# Fitting a nanobody to a Thermoplasma DUF5611 protein

The target was a DUF5611 domain-containing protein from Thermoplasma: MREYPVKKGFPTDYDSIKRKISELGFDVKSEGDLIIASIPGISRIEIKPDKRKILVNTGDYDSDADKLAVVRTYNDFIEKLTGYSAKERKKMMTKD

The starting binder was a nanobody: QWQLVESGGGLVQAGGSLRLSCTASGFSGSPNEMGWYRQTAGNEREWVAFINKRGGANYADSVKGRFTISRDNAKNTVYLQMNSLKPEDTAVYYCAALYDDQFAFELYWGQGTPVTVSS

The two are predicted to dock like this:
């Protein structure tokens, strides 16, 4: 699973994250300790809260989708859950 | 530093063939998918074809049956065999790699290789 830090002021508990996904207009359900979301281009995204991070795993991308559109949608989705843009997350990786 | 390096572009007559290649280097691991976009002046980049790690390939409708994408994972190289070329295939062809890093899910782009199909 990929680890995404969550910005101060954004929730990290299971129920709040699930509610946020629903409020964004995406299908969401529970499977044990995982939150399962669906977004355009990726039908299965597994999300698990872990302290100030979310752990994320993606299923296969739609094979016939425009990959640029899928990437834009996914990164916006993670930004809305975590408060960090893809650019900000990339800077965090290179500072270590 | 990562690189995507395209080659194989050029001038060809309508009905002819070209083979493009693109090699990925400097990435941490193999790209999830690799493929091609193309662009004409004043327009957005148009998706052409993508291939995943397992060899599953997908094509835009405008190139199906004429173009074939393949991948050599040992070389981190993707190939686009372009047959039955038409003047409307004239464009700059960009290699693209869909790569997961730990904090971002991004497409990475090559510099582009021009293809001109003359009538």
């Amino acid at each position: 699973m990929r680890e995404y830090p969550v910005k101060k002021g954004f929730p990290t508990d299971y129920d709040s994250i699930k509610r946020k996904i629903s409020e964004l207009g995406f299908d969401v359900k529970s499977e044990g300790d995982l939150i399962i979301a669906s977004i355009p281009g990726i039908s299965r995204i597994e999300i698990k809260p872990d302290k100030r991070k979310i752990l994320v795993n993606t299923g296969d991308y739609d094979s016939d989708a425009d990959k640029l559109a899928v990437v834009r949608t996914y990164n916006d989705f993670i930004e809305k859950l975590t408060g960090y843009s893809a650019k900000e997350r990339k800077k965090m990786m290179t500072k270590d | 530093q990562w690189q995507l390096v395209e080659s194989g572009g050029g001038l060809v007559q309508a009905g002819g063939s070209l083979r493009l290649s693109c090699t990925a280097s400097g990435f941490s691991g193999s790209p999830n998918e690799m493929g091609w976009y193309r662009q004409t002046a004043g327009n957005e980049r148009e998706w052409v074809a993508f291939i995943n790690k397992r060899g599953g390939a997908n094509y835009a409708d405008s190139v199906k049956g004429r173009f074939t994408i393949s991948r050599d994972n040992a070389k981190n190289t993707v190939y686009l065999q372009m047959n039955s070329l038409k003047p409307e295939d004239t464009a700059v062809y960009y290699c693209a790699a869909l790569y997961d890093d730990q904090f971002a899910f991004e497409l990475y782009w090559g510099q582009g290789t021009p293809v001109t199909v003359s009538s």

The site centered on a helical stretch of the target bearing Lys67, Leu68, Val70, Val71, Tyr74 and Asn75. Beside it lay a target loop with Tyr61 among the polar Asp60, Ser63, Asp64 and Asp66. The target also offered Arg2 on a strand, and Arg89, Lys90 and Met93 on another helical stretch. The nanobody began with CDR3 spanning much of this surface, while CDR1, CDR2 and the framework met the region around target Lys67.

Each step edited the best design so far, called the incumbent. Residues are numbered sequentially along each chain, not by an antibody scheme. All structures, and all verdicts on binding, were computed rather than measured.

## The central helix and its surroundings

Step 1 made E33M/D101S/F105L/L107Y, and the predicted strength of binding stayed about the same. Binder position 33 gave up its salt bridge to target Lys67 and rested against target Tyr61, while Ser101 gained a backbone hydrogen bond to target Arg2. Binder Tyr37 lost its hydrogen bonds to the target. Gains and losses may have cancelled, and the incumbent stayed.

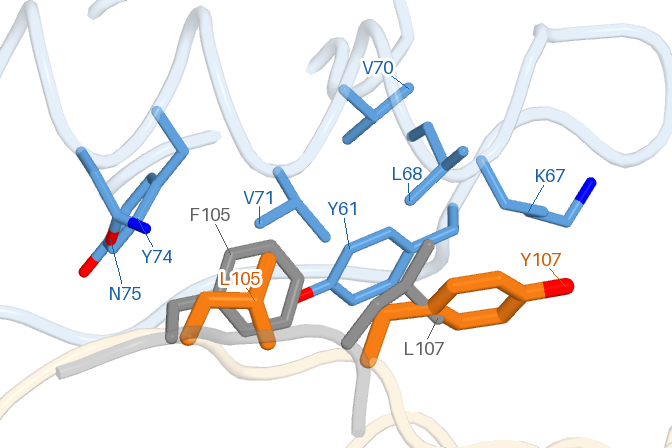
F105L and L107Y near target Tyr61, Lys67, Leu68 and Tyr74, with old side chains gray, new ones orange and target residues blue. Only one of the repeated predictions is pictured each time, with dashes for its possible hydrogen bonds; the discussion ignores those that don't recur across predictions.

In step 2, the E33D/N58S/F105L variant was predicted to bind more strongly and became the incumbent. Asp33 kept the salt bridge to target Lys67, Ser58 kept the hydrogen bond to the backbone of target Ser63, and Leu105 covered target Tyr61, Val70, Val71 and Tyr74 as phenylalanine had. Smaller side chains may have done the same jobs with less strain, but no single edit can take the credit.

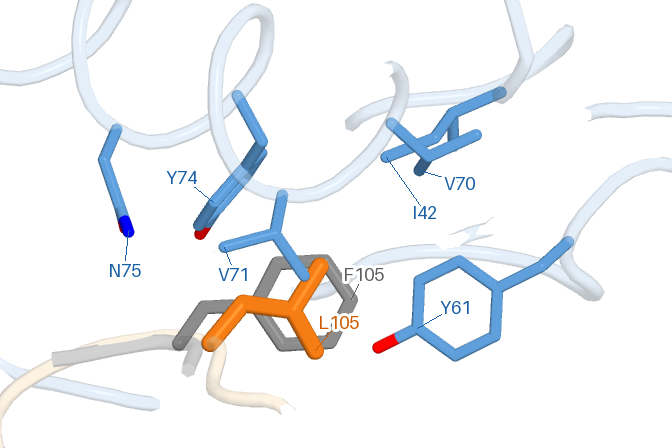
F105L among target Tyr61, Val70, Val71 and Tyr74.

Following R54G/Y99V/Q102P in step 3, the modelled binder held the target about as strongly as before. Pro102 reached target Met93, but Gly54 lost the arginine's salt bridge to target Asp60. Binder position 99 made no lasting contact either way. The set was not kept.

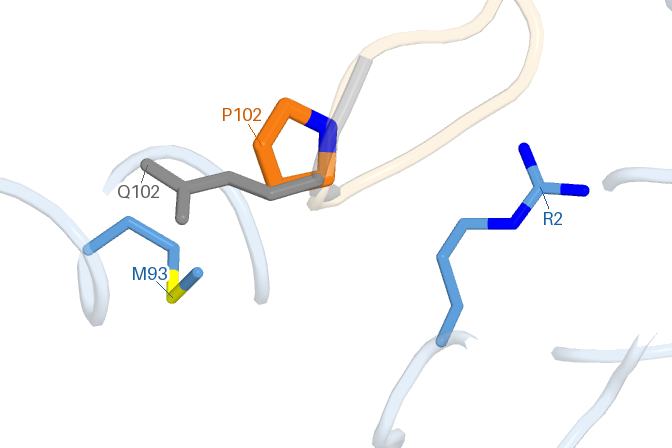
Q102P with target Arg2 and Met93.

Step 4 tried F50V/L98P/D101G/L105N, which greatly weakened the predicted association relative to the incumbent and was dropped. No reliable bound arrangement emerged, so there were no new contacts to read. Binder Phe50, Leu98 and Leu105 had all supplied nonpolar packing, and removing it while altering CDR3's backbone with proline and glycine was plausibly too much.

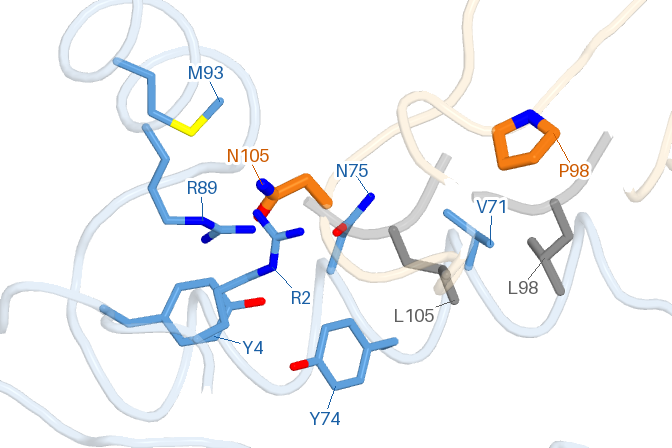
L105N and L98P, with target Val71, Tyr74 and Asn75.

R54Y/D100Q/L105Q, in step 5, impaired predicted binding and was set aside. The binder lost its salt bridges to target Asp60 and Arg2. Gln105 found hydrogen bonds to target Thr58 and Tyr61 but let go of Val70 and Val71, possibly a poor trade on so hydrophobic a patch.

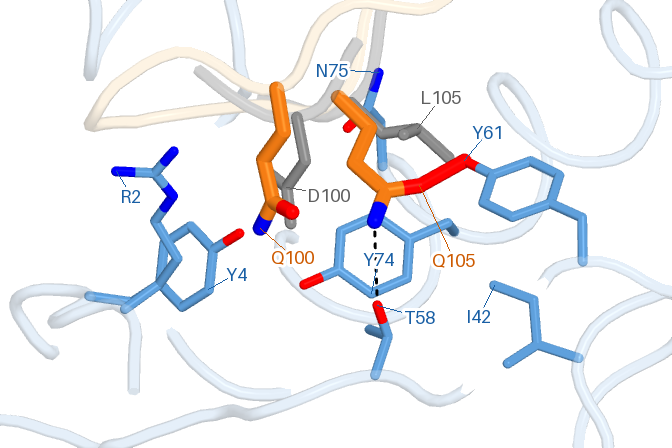
L105Q and D100Q near target Arg2, Thr58, Tyr61 and Tyr74.

## CDR3 between target Arg2 and Met93

Incorporating Q102P alone in step 6 boosted predicted affinity, and the edit was kept. Glutamine had only grazed target Arg2 and Glu3, whereas proline lay against target Met93, and binder Phe103 gained contact with target Arg89. Proline's rigid, nonpolar ring may have settled the loop, outweighing lost salt bridges to target Lys67 and Lys90. Its companion edits in step 3 had apparently masked the benefit.

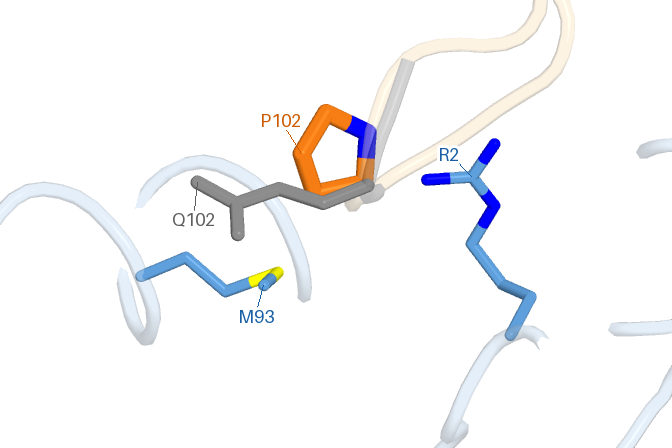
Q102P alongside target Met93 and Arg2.

For the L98V/D101M/F103I variant of step 7, computed binding strength shrank sharply, so the incumbent stood. Met101 preserved the backbone hydrogen bond to target Arg2, Ile103 still met target Arg89, Lys90 and Met93, and Val98 even added target Val71. The contacts did not explain the loss.

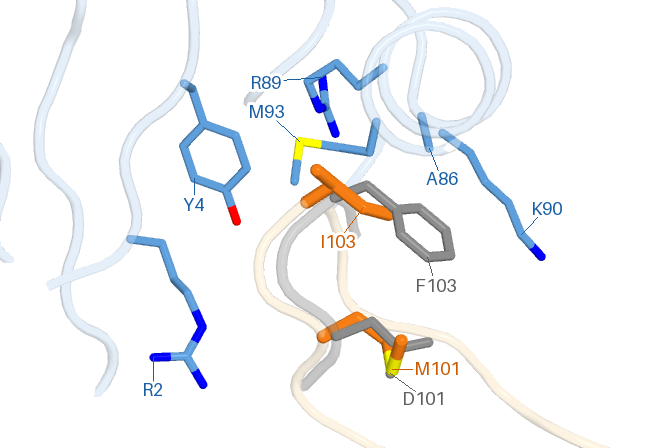
F103I and D101M with target Arg2, Arg89, Lys90 and Met93.

The D100M variant of step 8 was predicted to bind more strongly and was carried forward. Aspartate had formed a salt bridge with target Arg2. Methionine gave that up, but kept the backbone hydrogen bond and packing there and extended to target Tyr74. Covering this aromatic surface with a flexible, nonpolar chain seemed worth more than the charge pair. Binder Asp33 also regained its salt bridge to target Lys67.

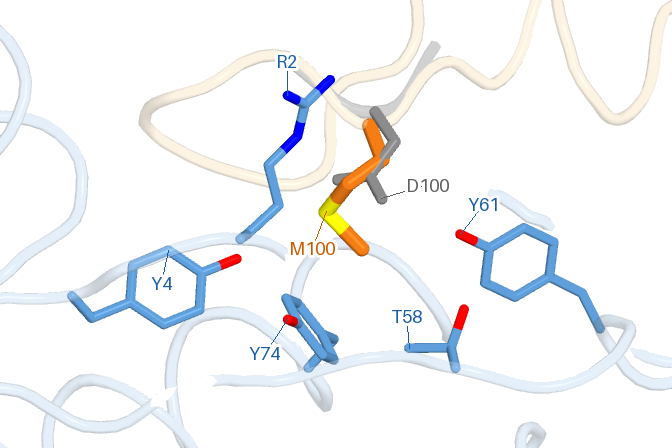
D100M near target Arg2, Tyr61 and Tyr74.

Following M100F in step 9, the binder was expected to bind far more weakly. The ring touched target Thr58 and Tyr61 as well as Arg2 and Tyr74, but the backbone hydrogen bond to Arg2 disappeared. A bulky, rigid side chain may have pushed the loop out of place despite touching more of the target. Met100 stayed.

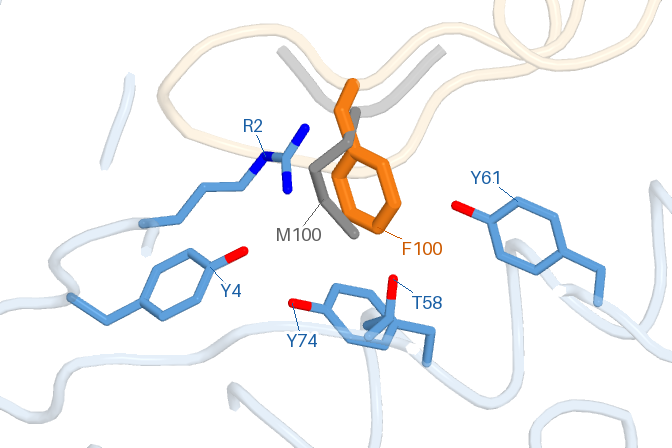
M100F among target Arg2, Thr58, Tyr61 and Tyr74.

## The flanks at target Asp60 and Lys90

In step 10, R54Y left the predicted association about level with the incumbent's and was not adopted. A salt bridge to target Asp60 gave way to a glancing touch, while binder Trp47 picked up target Asp64. The salt bridge appeared dispensable, as charge pairs competing with water often are.

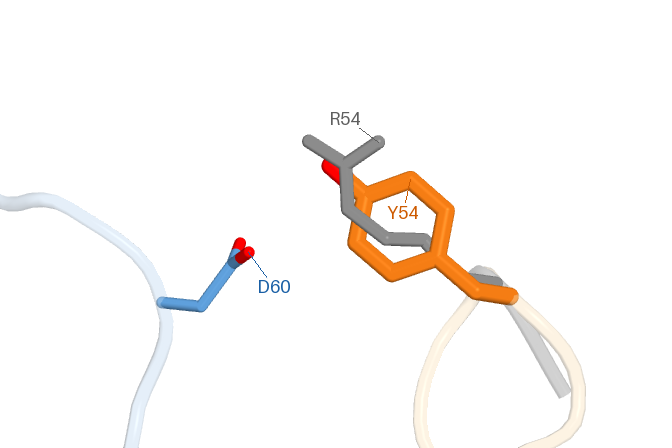
R54Y beside target Asp60.

F103Y/E106A/L107D, in step 11, severely impaired modelled binding and was discarded. The variant could not be placed on the target with confidence. Binder Leu107 had rested on target Lys67 and Leu68, where an aspartate might be costly to bury, though the other edits could also have contributed.

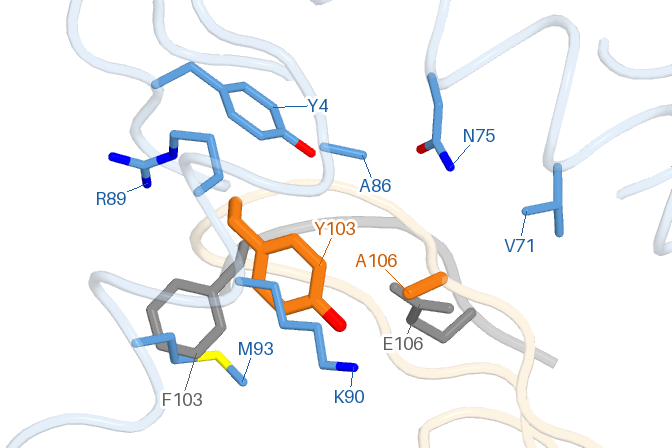
F103Y and E106A, with target Val71, Arg89, Lys90 and Met93.

Incorporating G56K/A104G/E106R in step 12 raised predicted affinity and gave a new incumbent. Lys56 reached target Ser63, where glycine had made no stable contact, and binder Pro102 gained packing against target Arg2. Gly104, like the alanine before it, only brushed the target. Arg106 put a positive charge near target Lys90, normally a penalty, so the set may have succeeded in spite of that edit.

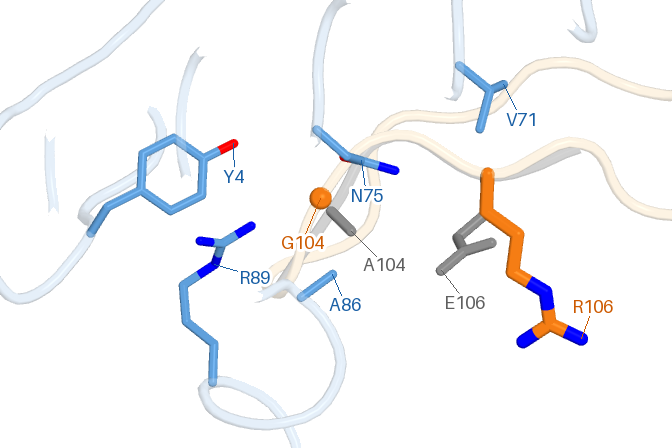
A104G and E106R near target Tyr4, Val71, Asn75 and Arg89.

For the S58H/P102W/F103I/L105K variant of step 13, predicted binding strength fell steeply, and nothing was kept. With no trustworthy model of the complex, the cause was uncertain. Lys105 would have brought a charge to the hydrophobic patch around target Val71, and Trp102 replaced the proline that had helped in step 6.

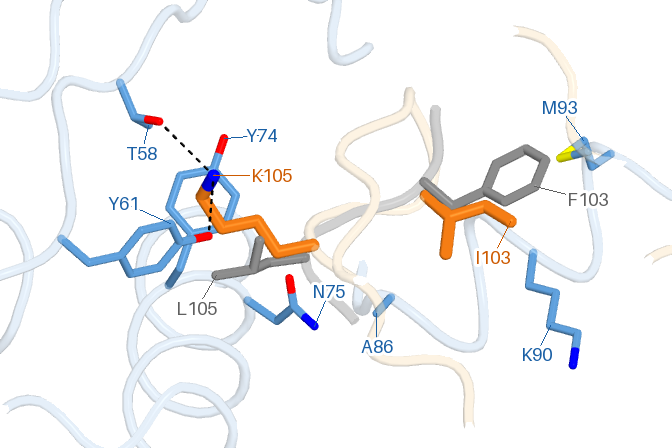
L105K and F103I, with target Tyr61, Tyr74, Lys90 and Met93.

The P31R/R54Y/D101T/F103V variant of step 14 was computed to bind more strongly and took over as incumbent. Tyr54 now lay against target Asp60 and hydrogen-bonded to it, while binder Lys53 supplied the salt bridge. Thr101 and Val103 preserved backbone hydrogen bonds to target Arg2 and Arg89, respectively. Binder Arg31 made no lasting contact, and binder Asp33 lost hold of target Lys67. Since R54Y alone had been neutral, the gain probably depended on other edits.

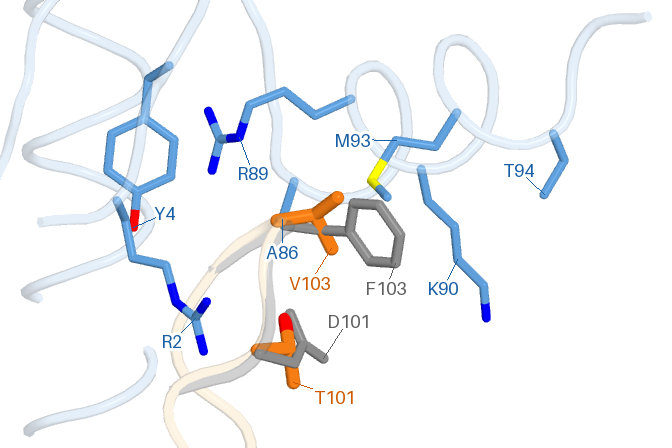
F103V and D101T near target Arg2, Arg89, Lys90 and Met93.

## Packing around target Tyr61 and Lys67

Following F50E/K53N/S58N in step 15, the binder was predicted to bind far more weakly, and the edits were dropped. Glu50 replaced aromatic packing on target Lys67 with a salt bridge. Meanwhile, target Asp60 lost both its salt bridge to binder position 53 and its hydrogen bond to binder Tyr54. The new charge pair apparently could not repay those losses.

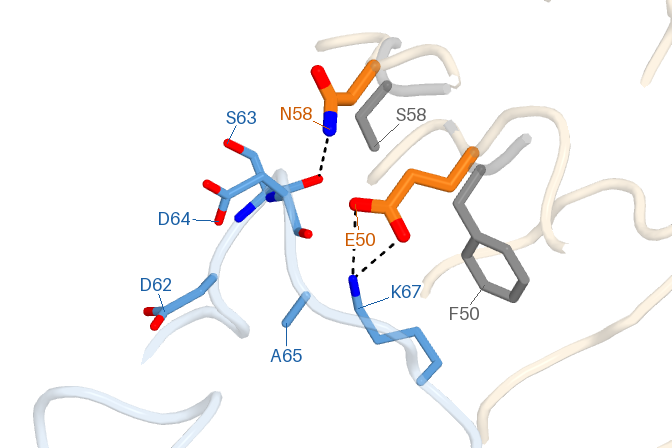
F50E and S58N near target Ser63, Asp64 and Lys67.

Step 16 tried L98V/M100V/L105M, which weakened the computed association relative to the incumbent and was not kept. Val98 and Met105 touched the same target residues as the leucines had. The shorter Val100 held on to target Arg2 but no longer reached target Tyr74, a plausible cause given step 8.

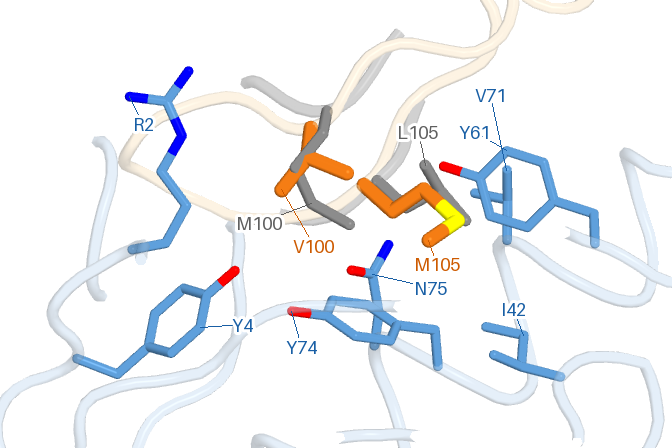
L105M and M100V with target Arg2, Tyr61, Val71 and Tyr74.

K56Q/S58H/L105M, in step 17, impaired predicted binding and left the incumbent in place. Gln56 lost contact with target Ser63, although His58 packed against that serine and hydrogen-bonded to it. Binder Pro102 slipped off target Arg2. Met105 again matched leucine's contacts, but it was never tried alone, so its share of the loss remained unclear.

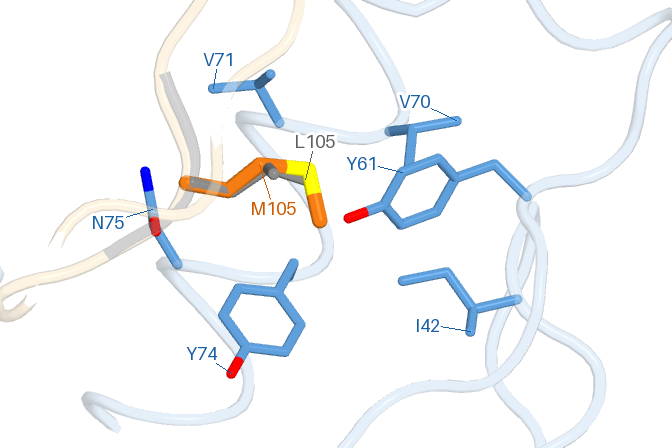
L105M among target Tyr61, Val70, Val71 and Tyr74.

## The whole interface

The best design overall was the one from step 14: QWQLVESGGGLVQAGGSLRLSCTASGFSGSRNDMGWYRQTAGNEREWVAFINKYGKASYADSVKGRFTISRDNAKNTVYLQMNSLKPEDTAVYYCAALYMTPVGLRLYWGQGTPVTVSS

It carried P31R/E33D/R54Y/G56K/N58S/D100M/D101T/Q102P/F103V/A104G/F105L/E106R. It was predicted to bind far better than the starting nanobody, with a confidently modelled interface.

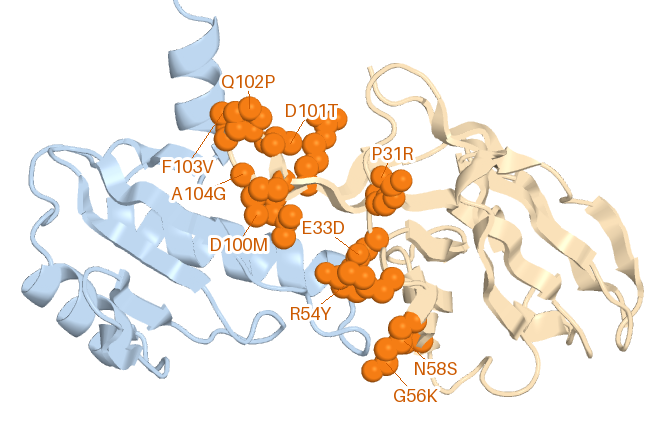
The final complex, with the target pale blue, the binder pale orange and side chains that differ from the start as orange spheres.

The predictions favored a CDR3 that combined moderately sized nonpolar side chains with backbone hydrogen bonds to target Arg2, Asn75 and Arg89. Single edits gave the clearest support to a flexible Met100 reaching target Tyr74 and to Pro102 beside target Met93. Binder Leu105 covered the patch of target Tyr61, Val70, Val71 and Tyr74, with binder Leu98 and Leu107 packing nearby. Binder position 103 accepted phenylalanine or valine against target Lys90 and Met93, although both sets containing isoleucine there fared badly.

Outside CDR3, the favored design kept binder Phe50 on target Lys67, binder Trp47 on target Asp64 and binder Tyr37 hydrogen-bonded around target Asp66. It met the polar loop with polar groups: binder Lys53 and Tyr54 at target Asp60, and binder Lys56 and Ser58 at target Ser63.

The predictions argued directly against phenylalanine at binder position 100. With less certainty, because those edits came in groups, they also disfavored polar or charged residues at 105, acids at 50 and 107, and valine or proline at 98. Extra contacts or a new salt bridge did not ensure better predicted binding, which tended to go with well-fitted packing and intact backbone hydrogen bonds.